The target was the RNA polymerase sigma-70 region 2 domain-containing protein from Caproicibacter fermentans, possibly just one domain of it: MLIFFLSMLETDEDKNKFTLLYEKYRKLLFYVANQILKDDYLSEDAVHQTFLKIIDNLEKISEVDCHKTKSYLHHILLSSATNIYYNL

The starting binder was a nanobody, numbered here sequentially rather than by an antibody scheme: QVQLVESGGGSVQAGGSLRLSCAASGNISSMYALGWFRQAPGKEREGVAALLRGGGSPYYADSVKGRFTVSLDNAKNTVYLQMNSLKPEDTALYYCAAGRSLYSFFRNLPEEINYWGQGTQVTVSA

In silico complex, binder last:
């Protein structure tokens, strides 16, 4: 739930930025995770881990809706999904 | 540092319903998955249901799908298990569990669980 992630952020600016990232990219990240993991529950874990890493690196994202941001999130998702895959 | 306190167990006849509650206290900020295991006499502890605090589809064991519902009240840090259409084979000690991922519940990896409740008994008579 988005509310869980927002509780980890201090400022309204960060909360707004995270909300836009979550709403724009969550479905794409799930799709990519599922192509790797081929399991809905493992894909949920990967997406969840990805958003936790986004919170820790939120200052590195200046624009929500751009190719560089999409590529950055994709890289984080691949790292999270690969980590889960090798722990199977 | 984290405490999990279960309630709501008891005895019920087959076809009945029970609702388990688990209040989490302490610093659960890094416990991303909350849920339930159960252990019937003479059997290994098995994952029953769990969810991620950040959302997504809950996990359910095949044996409970359509009958059990896991839910979370984030304001109270309380996870619930609504158990409907109970069967005698649901008789077990039910444990609240907190961990870092849904995988621990899905793969029945109790050694990966960080915190356990003391358990609440559920008994379903024919």
């Amino acid at each position: 739930m988005l509310i869980f992630f927002l509780s980890m952020l201090e400022t309204d600016e960060d909360k707004n930025k995270f909300t836009l990232l979550y709403e724009k990219y969550r479905k794409l990240l799930f799709y990519v995770a599922n192509q790797i993991l081929k399991d809905d529950y493992l894909s949920e874990d990967a997406v969840h881990q990805t958003f936790l890493k986004i919170i820790d690196n939120l200052e590195k994202i200046s624009e929500v809706d751009c190719h560089k941001t999409k590529s950055y999130l994709h890289h984080i998702l691949l790292s999270s999904a690969t980590n889960i895959y090798y722990n199977l | 540092q984290v405490q999990l306190v279960e309630s709501g167990g008891g005895s019920v006849q087959a076809g009945g319903s029970l609702r388990l509650s688990c209040a989490a206290s302490g610093n659960i900020s890094s416990m991303y998955a909350l849920g339930w295991f159960r252990q019937a006499p003479g059997k290994e502890r098995e994952g029953v249901a769990a969810l991620l605090r950040g959302g997504g589809s809950p996990y359910y064991a095949d044996s409970v799908k359509g009958r059990f519902t896991v839910s979370l009240d984030n304001a109270k840090n309380t996870v619930y298990l609504q158990m409907n259409s109970l069967k005698p084979e649901d008789t077990a000690l039910y444990y609240c569990a907190a961990g870092r991922s849904l995988y621990s519940f899905f793969r029945n990896l109790p050694e990966e669980i960080n915190y356990w409740g003391q358990g609440t008994q559920v008994t379903v008579s024919a």

The site was mostly helical. Target Phe4, His48 and Leu52 met the binder's CDR1 and CDR2, acidic Glu44 and Asp45 offered hydrogen bonds, and Tyr41 and Leu42 lay against CDR3. All structures and outcomes here come from computation, with no affinity measured.

## Trial 1: R53L

R53L was predicted to improve binding greatly. In CDR2, arginine and leucine both packed on target Phe4 and made a backbone-to-backbone hydrogen bond with target Met1. With the contacts unchanged, a plausible inference is that leucine suited the aromatic ring without bringing a charge along. This became the running best.

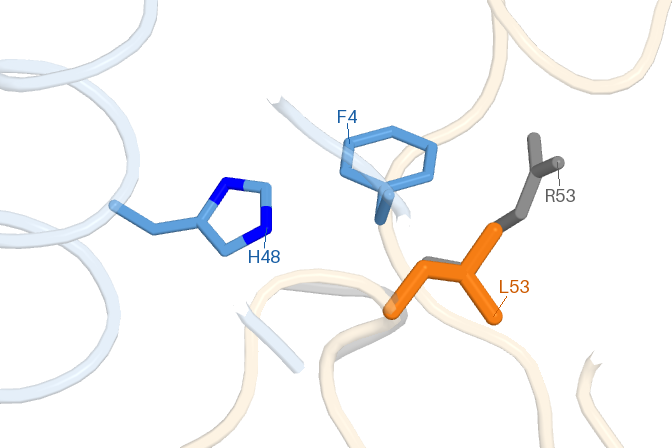
R53L near target Phe4 and His48, with the old side chain gray, the new one orange and target residues blue. In every panel, a dashed line is a polar contact in that particular model; some don't hold up in repeat predictions, and the text doesn't count them.

## Trial 2: S101A

S101A ranked higher and was kept. This CDR3 position only grazed target Asp45 before and after, so the contacts did not explain the gain. Alanine may have favored the loop's bound shape.

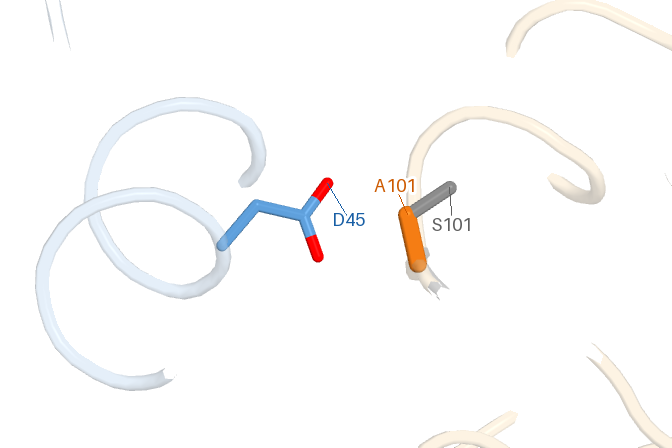
S101A beside target Asp45.

## Trial 3: R100L/L102H

R100L/L102H came out far behind in the prediction. In CDR3, Arg100 had brushed target Gln49, whereas leucine found no consistent partner. His102 kept the backbone hydrogen bond to target Asp45 and packed on target Tyr41 and Asp45, while binder Tyr103 also gained packing on Asp45. Removing a positive charge near an acidic surface could have hurt, as could a more polar residue at 102, but the two were not separated.

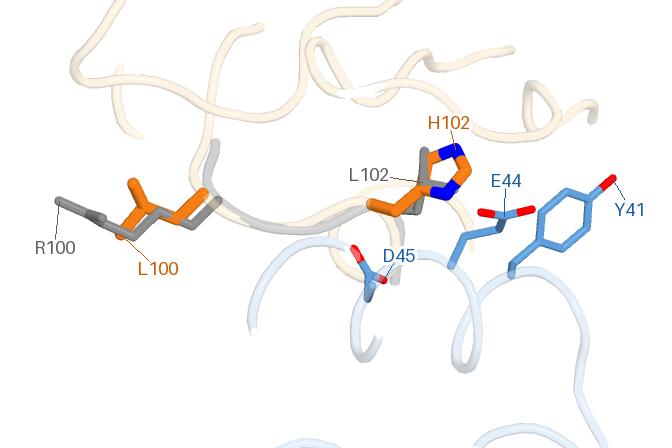
R100L/L102H with target Tyr41, Glu44 and Asp45.

## Trial 4: S29I/R100L

S29I/R100L was computed to be strongly unfavorable. Ile29 in CDR1 packed on target Phe4 and Met8, which serine had hardly reached, and position 100 stayed in marginal contact with target Gln49. The added hydrophobic packing looked reasonable, so suspicion falls on R100L, shared with trial 3, though it was never tried alone.

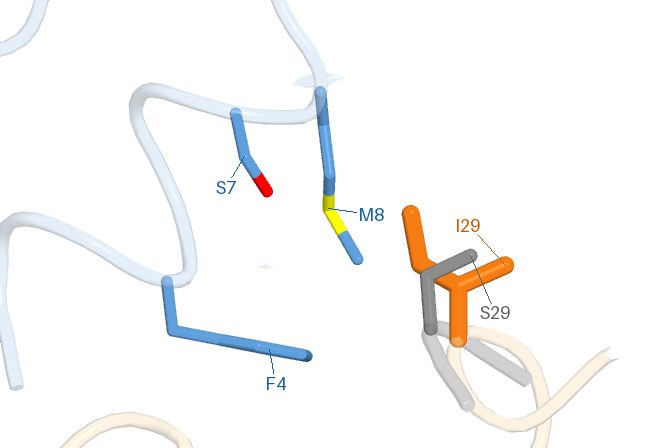
S29I with target Phe4, Ser7 and Met8.

## Trial 5: I28T/Y103K

I28T/Y103K was expected to be a stronger binder, and both changes were carried forward. Position 28 in CDR1 had no lasting target contact in either form. In CDR3, Lys103 retained tyrosine's packing on target Leu42 and its backbone hydrogen bond to target Asp45, but gave up packing on target Leu88. Lysine offers a greasy stem and a positive tip, which may suit a leucine beside acidic residues. Still, either change could have supplied the gain.

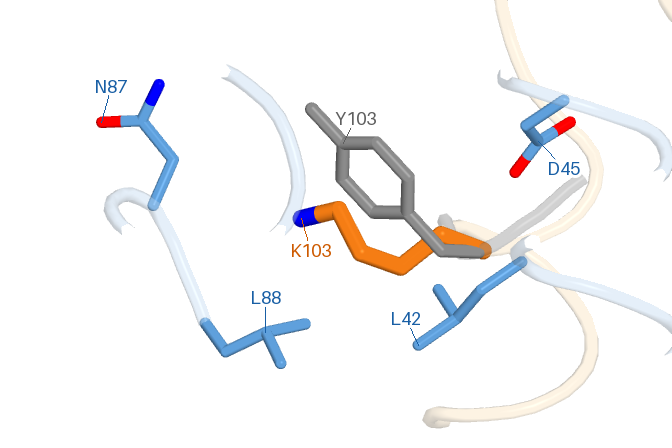
Y103K among target Leu42, Asp45, Asn87 and Leu88.

## Trial 6: Y32N/L52I

Y32N/L52I ranked far lower, and the complex could not be modelled with confidence. In the running best, Tyr32 of CDR1 packed on target Phe4, His48 and Leu52, while the binder's own Leu52, in CDR2, packed on target Glu44 and His48. Asparagine would cover much less surface than tyrosine, and isoleucine branches closer to the backbone than leucine. Either might have undone the fit.

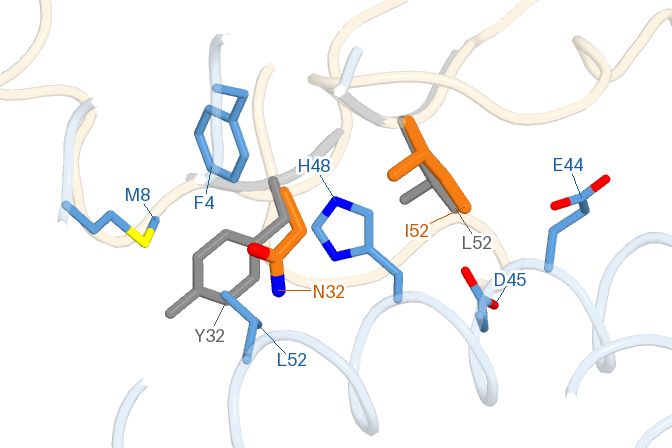
Y32N/L52I laid onto the earlier design's pose, with target Phe4, Glu44, His48 and Leu52 among the residues drawn.

## Trial 7: L52F

L52F was predicted to impair binding severely. Phenylalanine kept the packing on target Glu44 and His48 and added Asp45. However, binder Leu53 lost its backbone bond to target Met1, Gly54 its bond to target His48, and Lys103 its packing on target Leu42. The larger ring apparently pushed its neighbors out of place.

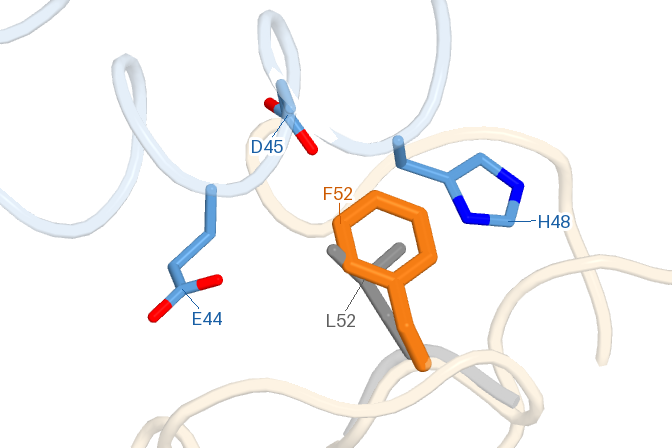
L52F against target Glu44, Asp45 and His48.

## Trial 8: G54S

G54S was computed to be highly unfavorable. This CDR2 glycine had used its backbone to hydrogen-bond with target Met1, Tyr22 and His48. Serine kept the Met1 bond, bonded to His48 and packed on Phe4, Phe5 and His48, but the Tyr22 bond disappeared, as did binder Leu53's bond to Met1. Even a small side chain seemed to disturb this close approach.

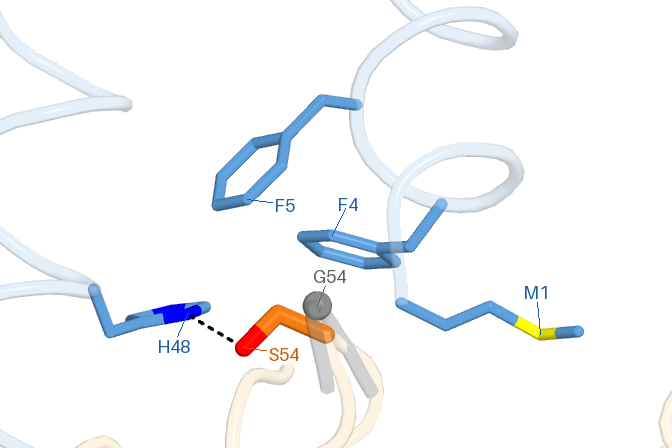
G54S with target Met1, Phe4, Phe5 and His48.

## Trial 9: Y32R/L52I

With Y32R/L52I, the design fell far behind in the prediction, and no reliable binding arrangement emerged. Arginine put a flexible, charged group where tyrosine had covered target Phe4, His48 and Leu52, plausibly a poor match. Because L52I was present here as in trial 6, it could also account for both losses.

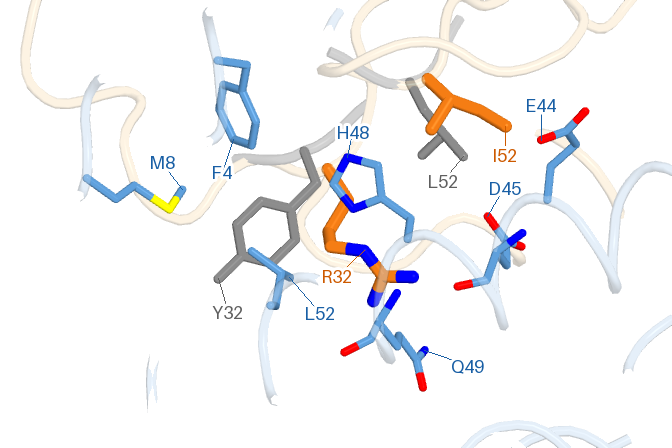
Y32R/L52I laid onto the earlier design's pose, near target residues including Phe4, Glu44, His48 and Leu52.

## Trial 10: G56P

G56P was expected to be a much weaker binder. Proline packed on target Glu44, where the CDR2 glycine had only skimmed Arg26 and Glu44. Meanwhile binder Leu52 lost its packing on Glu44, Gly54 lost its bond to target His48, and Leu53 traded its backbone bond with target Met1 for one with His48. Proline's restricted backbone probably reshaped the loop.

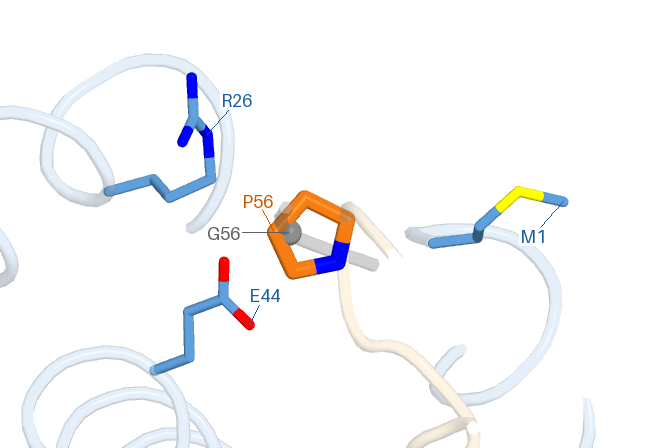
G56P with target Met1, Arg26 and Glu44.

## Trial 11: Y59W

Y59W ranked about level with the running best and was not adopted. Both rings packed on target Tyr41, suggesting that this CDR2 position had room for a larger aromatic but gained nothing from it.

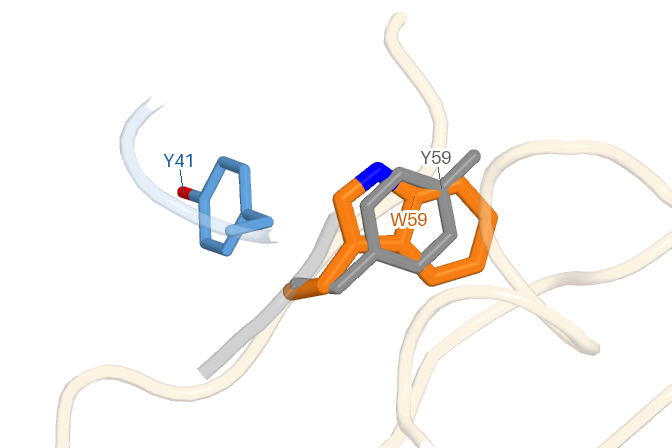
Y59W beside target Tyr41.

## Trial 12: N114D

N114D was computed to be favorable and joined the running best. Neither asparagine nor aspartate at this CDR3 position held a contact with the target. An effect on loop conformation is possible, but the contacts gave no explanation.

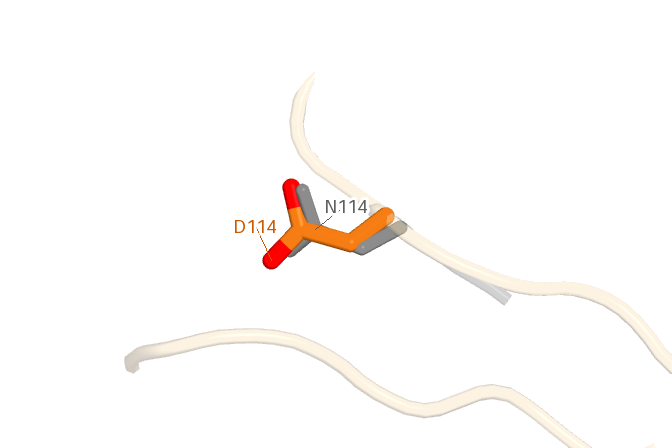
N114D, with no target residue close enough to be drawn.

## Trial 13: P58D

P58D left predicted binding essentially unchanged. This CDR2 position remained at the edge of target Tyr41, while neighboring binder Ser57 gained a hydrogen bond and packing with target Glu44. Those additions brought no net benefit, and proline stayed.

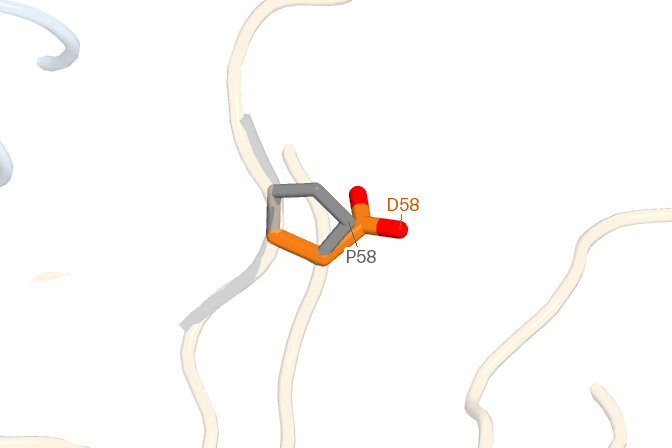
P58D, with no target residue near enough to be shown.

## Trial 14: L53I

L53I ranked much lower. Like leucine, isoleucine packed on target Phe4 and bonded to the backbone of target Met1, so the contacts did not explain the drop. Together with trial 1, this suggests that hydrophobicity alone was insufficient. Branching next to the backbone may have strained the CDR2 turn.

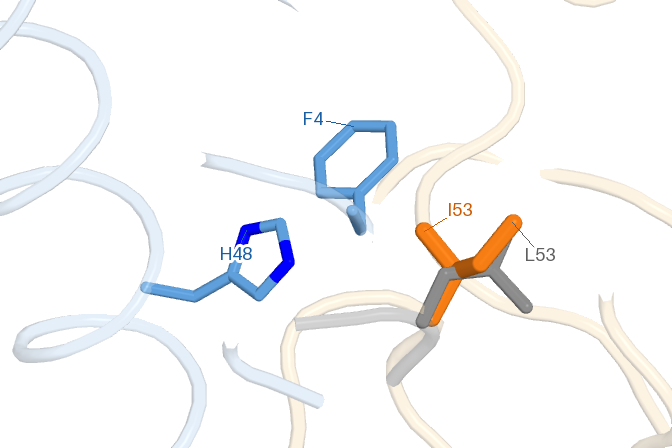
L53I near target Phe4 and His48.

## Trial 15: E112K

E112K came out roughly even in the prediction and was not kept. Glutamate in CDR3 had made no steady contact, and lysine just reached target Asn87. Binder Lys103 gained hydrogen bonds to the backbones of target Ile84 and Leu88, plus packing on Leu88, yet these peripheral contacts seemed to count for little.

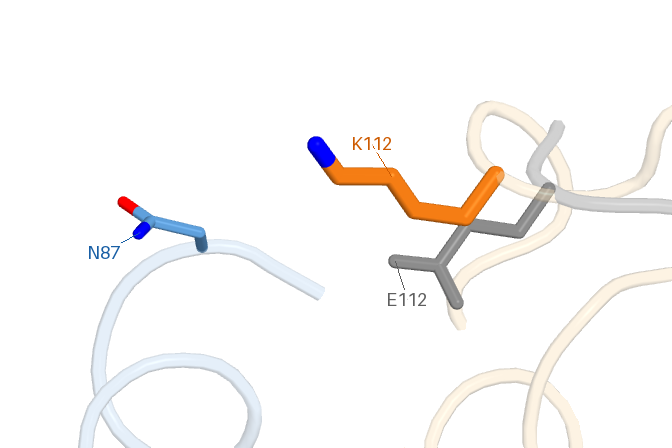
E112K near target Asn87.

## Trial 16: L52R/L53R

L52R/L53R was predicted to impair binding sharply, leaving no confidently placed complex. The two leucines had packed on target Glu44, His48 and Phe4. Reverting to Arg53 presumably surrendered the first trial's gain, but the starting design had docked with that residue. This points to Arg52, or the pair together, as too bulky or too charged despite the nearby Glu44.

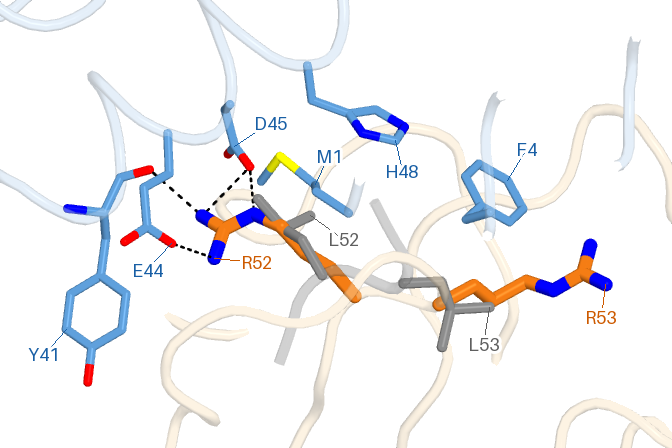
L52R/L53R with target Met1, Phe4, Tyr41, Glu44, Asp45 and His48.

## The overall best and what the target wants

The best design came from trial 12 and carried I28T/R53L/S101A/Y103K/N114D. It ranked far above the start, with a confidently predicted interface.

Final sequence: QVQLVESGGGSVQAGGSLRLSCAASGNTSSMYALGWFRQAPGKEREGVAALLLGGGSPYYADSVKGRFTVSLDNAKNTVYLQMNSLKPEDTALYYCAAGRALKSFFRNLPEEIDYWGQGTQVTVSA

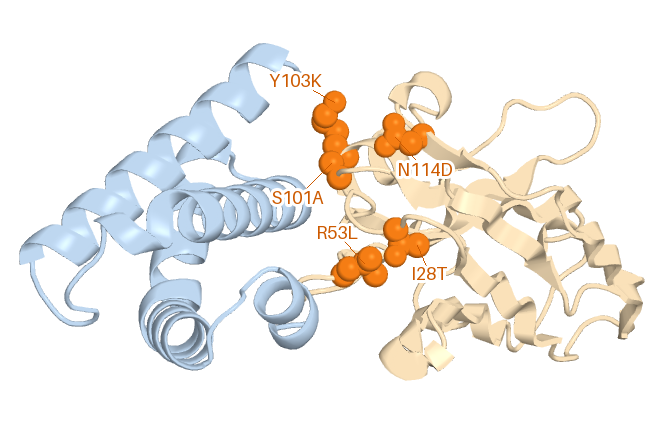
The final complex, target pale blue and binder pale orange, with side chains that differ from the start as orange spheres.

The predictions favor a closely fitted CDR2: Leu52 against target Glu44 and His48, Leu53 on target Phe4 and bonded to Met1, and Gly54 presenting its backbone to target Tyr22 and His48. Gly56 likely permits that shape, and Ser57 bonds through its backbone to target Glu44. Tyr32 covers target Phe4, His48 and Leu52 and is worth retaining, although it was never changed alone.

Across the site, target Tyr41 and Leu42 take hydrophobic packing from an aromatic at binder position 59, Leu102, the stem of Lys103 and Phe106, with the backbones of 102 and 103 bonding to target Asp45. Ala101 and Asp114 are favored for unclear reasons, and keeping Arg100 looks prudent.

The predictions argue against extra bulk at 52, isoleucine or arginine at 53, serine at 54 and proline at 56. Added contacts did not pay when they displaced the CDR2 backbone bonds to target Met1 and His48.